Designing a minibinder for an antibiotic biosynthesis monooxygenase from Roseobacteraceae

Target: MHAVTVTFRARPNDATRFLAAIQRNAALSLLREPGCKRFDVCVAPDDPATVFLYELYVDEDAFELHKTTAHFKAFDAETRDWVTEKTVSRFTLTPQAEDVA

Starting binder: QQLSLQEIIEEVLREMFEAYLSAGEENAEEKEERLKEKLERLVEDMSLEELGRFQYYLRQYKEARDEEERRRAQQ

All structures and binding effects described here are predicted by computation rather than measured in a lab.

Q: Is E40->L, in the binder's second helix, a predicted gain, loss or neutral change for binding?

A: A loss. E40 forms a salt bridge with target R32 and lies against target L28 and L31. Leucine keeps L28 and reaches target R24, but cannot pair with a charge. Binder E33 picks up R32, apparently without making up the difference.

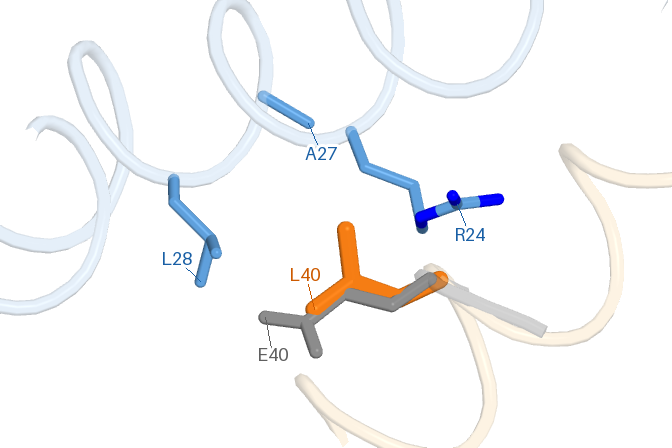
E40->L near target R24, A27 and L28, with the old binder laid onto the new pose, the old side chain gray, the new one orange and target residues blue. These views use one predicted model apiece and draw its polar contacts as dashes; the discussion ignores those that don't recur across predictions.

Q: Could you say whether F54->H with L58->M, in the third helix, is predicted to favor binding?

A: No, it is strongly unfavorable. Histidine still meets target A27, while methionine keeps target L30 and L31 but loses leucine's contact with A27. A more polar ring and a more flexible chain may suit this hydrophobic patch poorly, though their effects cannot be separated.

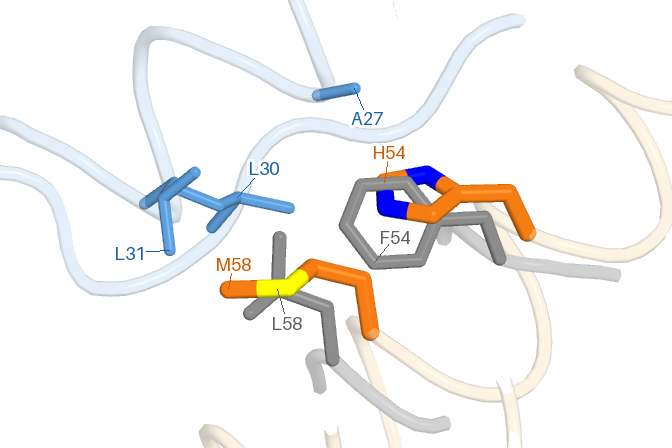
F54->H and L58->M beside target A27, L30 and L31.

Q: Is K62->S, further along the third helix, a predicted upgrade or downgrade?

A: A downgrade. Lysine rests against target L30 and hydrogen bonds to the backbone of target L30, E33 and C36, where a helix runs into a loop. Serine only grazes target K37 and seems too short to reach those backbone oxygens.

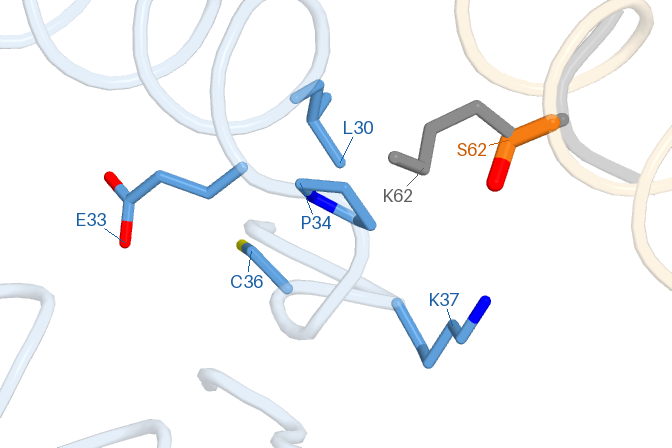
K62->S with target L30, E33, C36 and K37.

Q: How should L39->Y, in the second helix, be labelled: predicted gain, loss or neutral?

A: A large loss. Leucine sits against target L31, whereas the tyrosine variant yields no reliable bound structure. The larger ring may not fit, but there are no trustworthy contacts to confirm that.

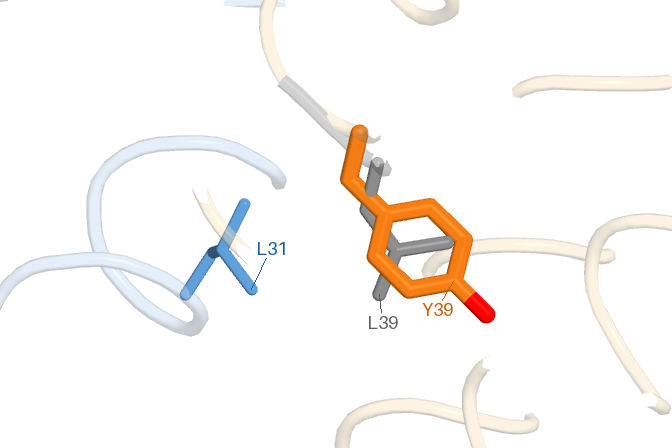
L39->Y next to target L31.

Q: Is L48->I, early in the third helix, expected to be favorable?

A: Yes, favorable. Leucine touches target L19, A20 and Q23, and isoleucine keeps L19 and A20. Binder Q55 gains contact with target A27 but loses its hydrogen bond to the backbone of target F39. The branched side chain may seat the helix differently, though the contacts do not clearly explain the gain. L48->I is carried forward.

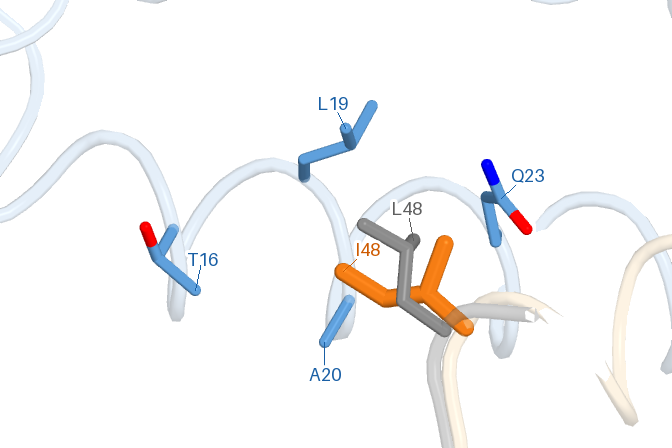
L48->I among target T16, L19, A20 and Q23.

Q: With I48 in place, is L39->Y an upgrade or a downgrade in the predictions?

A: A steep downgrade. Replacing the leucine that meets target L31 again leaves the complex without a dependable arrangement, suggesting that the difficulty lies with tyrosine at this position.

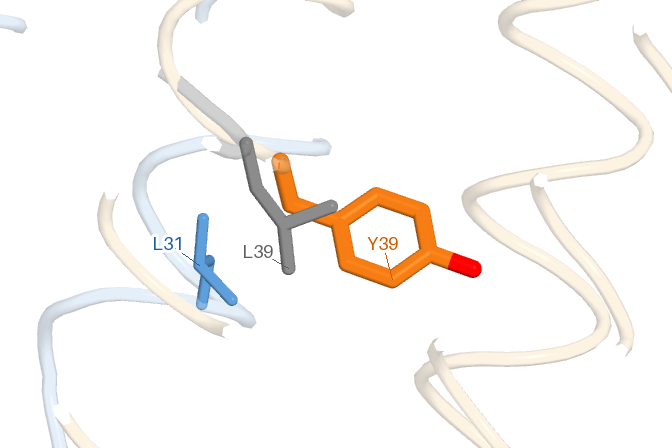
L39->Y in the I48 design, beside target L31.

Q: Does L58->N with K62->T count as a predicted gain, a loss or neither?

A: A large loss. Leucine covers target A27, L30 and L31, while the polar asparagine only brushes L30. Threonine, like serine earlier, gives up lysine's backbone hydrogen bonds and just skims target K37. Both edits plausibly contribute.

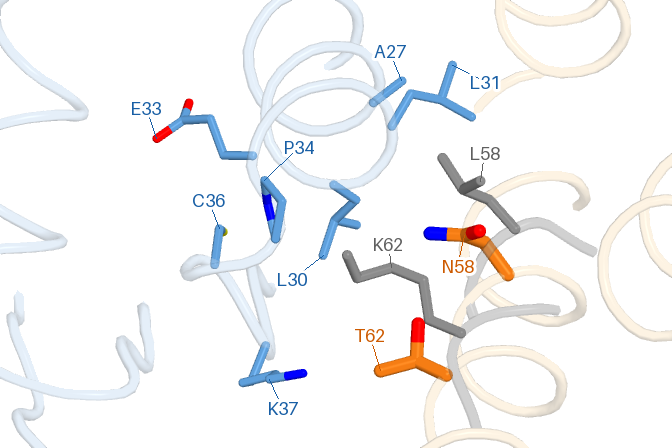
L58->N and K62->T with target A27, L30, L31, E33, C36 and K37.

Q: Do the predictions favor V12->L, Q55->I and Y56->H together?

A: Yes, they do. In the third helix, isoleucine trades Q55's hydrogen bond to the backbone of target Q23 for nonpolar contact with that residue, and keeps target A27. Binder positions 12 and 56 have no lasting target contact before or after, but binder M16 now reaches target L31. Better hydrophobic packing is a plausible reason, though no edit can take sole credit. All three join the best design so far.

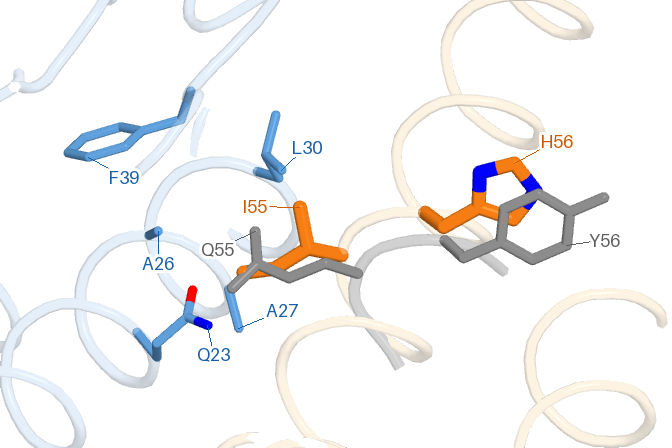
Q55->I and Y56->H with target Q23, A26, A27 and L30.

Q: Is the combination of E44->D, L51->Y and R59->D a predicted upgrade or downgrade?

A: A major downgrade. D44, in the second helix, gains a salt bridge to target R24, which E44 hardly reaches. In the third, tyrosine keeps leucine's contacts with target Q23 and R24. Position 59 swaps a positive charge near target R38 for a negative one near target D40, so a possible repulsion remains. The contacts do not single out a cause.

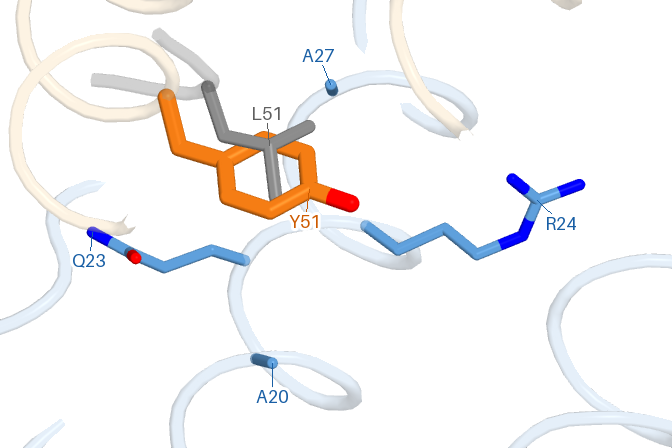
L51->Y beside target A20, Q23, R24 and A27.

Q: What label does V43->I, in the second helix, earn for predicted binding?

A: Neutral. Isoleucine keeps valine's contacts with target R24 and L28 and adds target A27. There seems to be room for the extra carbon but little reward for it, and valine stays.

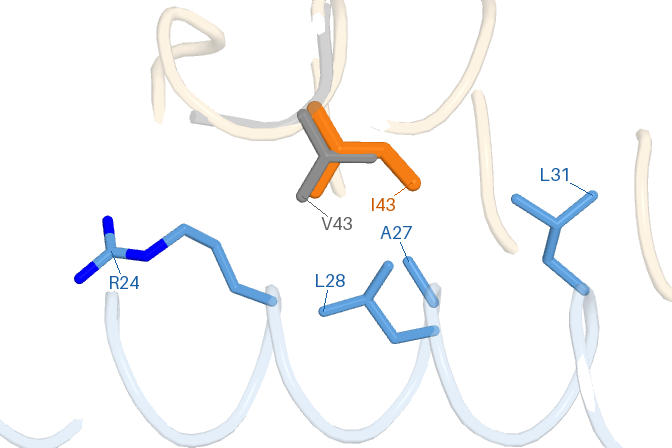
V43->I near target R24, A27, L28 and L31.

Q: Would E40->Y be a favorable change for modelled binding?

A: No, highly unfavorable. Glutamate lies along target L28 and pairs with target R32, while the tyrosine variant cannot be placed on the target with any certainty. Together with the leucine result, this suggests that the negative charge matters.

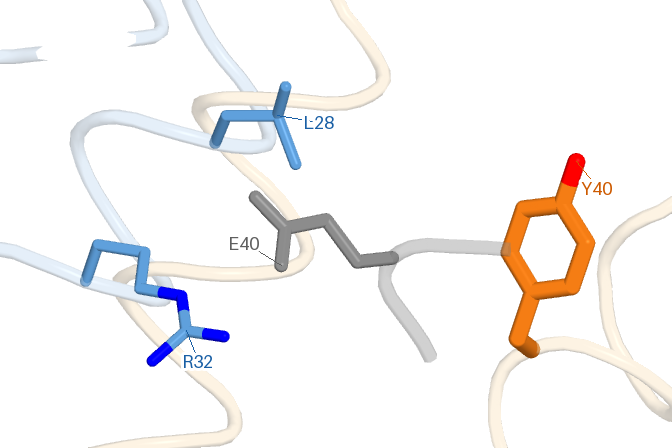
E40->Y near target L28 and R32, with the variant laid onto the earlier design's pose.

Q: For predicted binding, is E37->D with L51->R an upgrade or a downgrade?

A: An upgrade. In the second helix, E37 scarcely meets target R32, whereas aspartate forms a salt bridge with it. R51 keeps leucine's contact with target Q23, leaves target R24, and both touches target A20 and hydrogen bonds to its backbone. Binder E40 and E44 now pair with R24, perhaps because that arginine is freer to turn toward them. Both edits are kept, with the credit undivided.

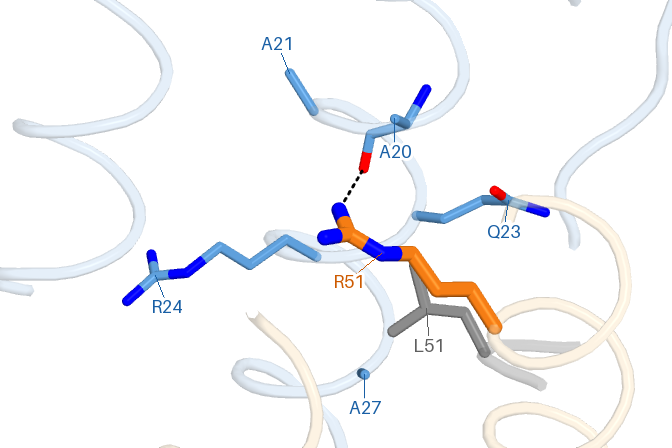
L51->R with target A20, Q23 and R24.

Q: Are E40->D, E44->D and L58->F together a predicted gain, loss or neutral change?

A: A large loss. D40 keeps the salt bridge to target R32 but loses target R24 and L28. D44 still pairs with R24 but no longer lies against it. Phenylalanine retains target L30 and L31 and loses A27. Shorter acids and a bulkier ring may each spoil the fit.

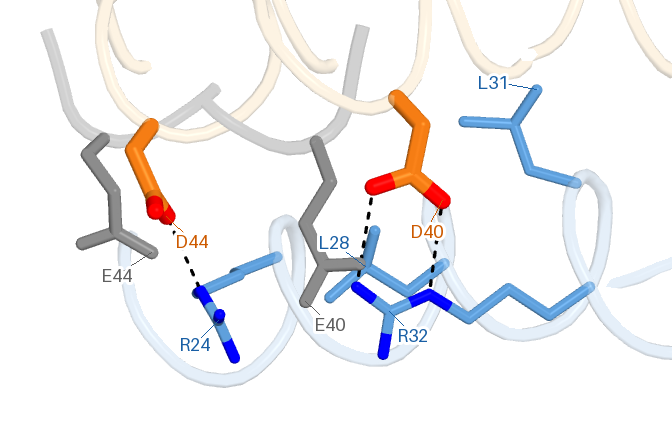
E40->D and E44->D with target R24, L28, L31 and R32.

Q: Could you say whether I48->H, R59->K and K62->H are expected to help binding?

A: No, they are strongly unfavorable. H48 keeps target L19 and hydrogen bonds to target Q23, but gives up isoleucine's contacts with target T16 and A20. K59 preserves arginine's salt bridge with target D40. H62 holds on to target L30 but loses the backbone bonds to target E33 and C36. The binder's salt bridges to target R24 also vanish. The histidines look the likelier cause, although neither is tested alone.

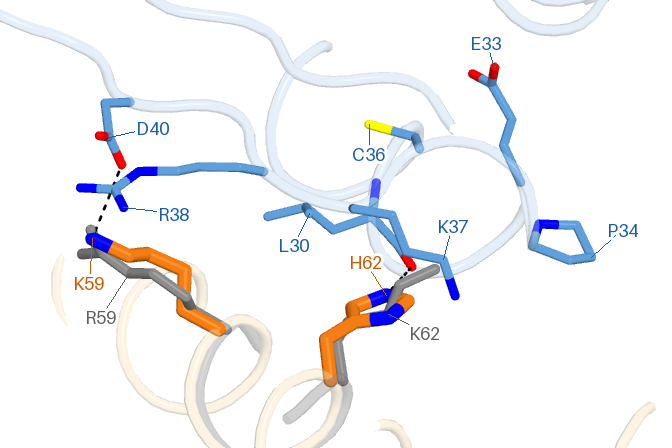
R59->K and K62->H with target L30, E33, C36, R38 and D40.

Q: Is Y20->V with A23->D, in the first helix and the following loop, a predicted upgrade or downgrade?

A: A downgrade. Neither position touches the target consistently, before or after, and the only contact lost is binder R51 resting against target A20. That explains little, so the cause may lie in the binder's own fold.

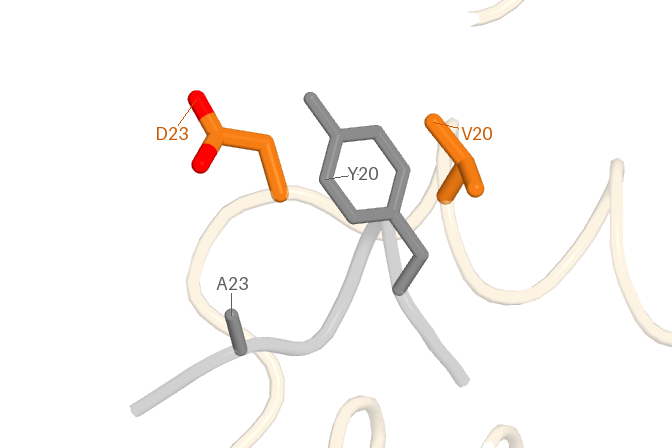
Y20->V and A23->D, with no target residue close enough to be drawn.

Q: Gain, loss or neutral: what is predicted for V43->I with G52->S?

A: Neutral. Isoleucine adds target L28 to valine's contact with target R24, while serine, like glycine, is only just within reach of target Q23. Small contact changes at binder I48 and R51 may offset any benefit. Neither edit is kept.

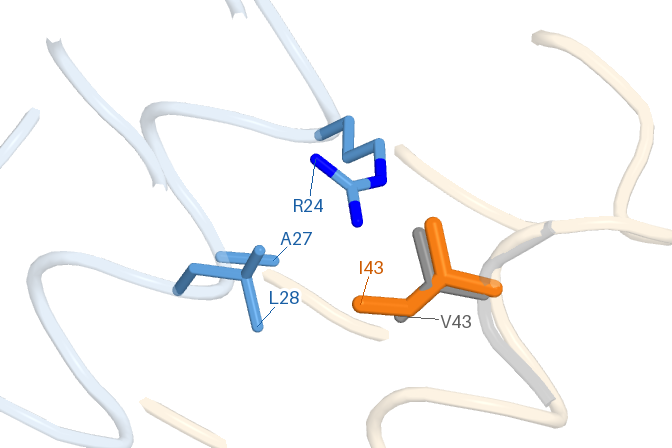
V43->I beside target R24, A27 and L28.

Q: Is E40->K with E44->K favorable for predicted binding?

A: No, very unfavorable. The glutamates pair with target R24, and E40 also with target R32. K40 keeps only its contact with target L28, and K44 falls away from the target. Putting positive charges opposite arginines probably turns attraction into repulsion.

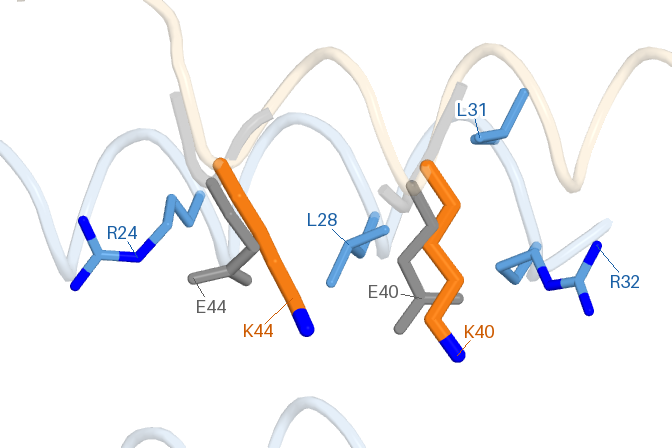
E40->K and E44->K with target R24, L28, L31 and R32.

The best design overall carries V12->L, E37->D, L48->I, L51->R, Q55->I and Y56->H. It is predicted to bind far better than the starting binder, and its interface is modelled with confidence.

Final binder: QQLSLQEIIEELLREMFEAYLSAGEENAEEKEERLKDKLERLVEDMSIEERGRFIHYLRQYKEARDEEERRRAQQ

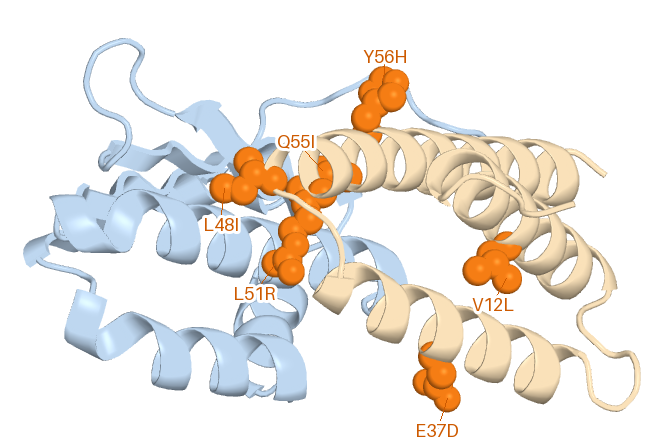
The final complex, with the target pale blue, the binder pale orange and side chains that differ from the start shown as orange spheres.

The predictions favor a binder that covers the target's exposed helix with well-fitted hydrophobic side chains. Binder M16, L39, F54 and L58 cover the patch of target A27, L30 and L31, I55 meets target Q23, A26 and A27, and I48 sits against target T16, L19 and A20. Position 43 accepts valine or isoleucine.

Around that core, the predictions favor acids facing target R24 and R32, as binder E33, D37, E40 and E44 do, with glutamate the best residue tried at 40. They also favor long basic side chains that reach the target's backbone: lysine at 62 and, in combination with D37, arginine at 51. Binder R59, D66 and R70 add salt bridges to target D40, K37 and D99, though their individual value is untested.

The changes predicted to hurt are tyrosine at 39, removing or reversing the charge at 40, and a short side chain at 62. Every variant that replaces L58 also fares much worse, though always alongside other edits, and even changes away from the interface can carry a predicted cost.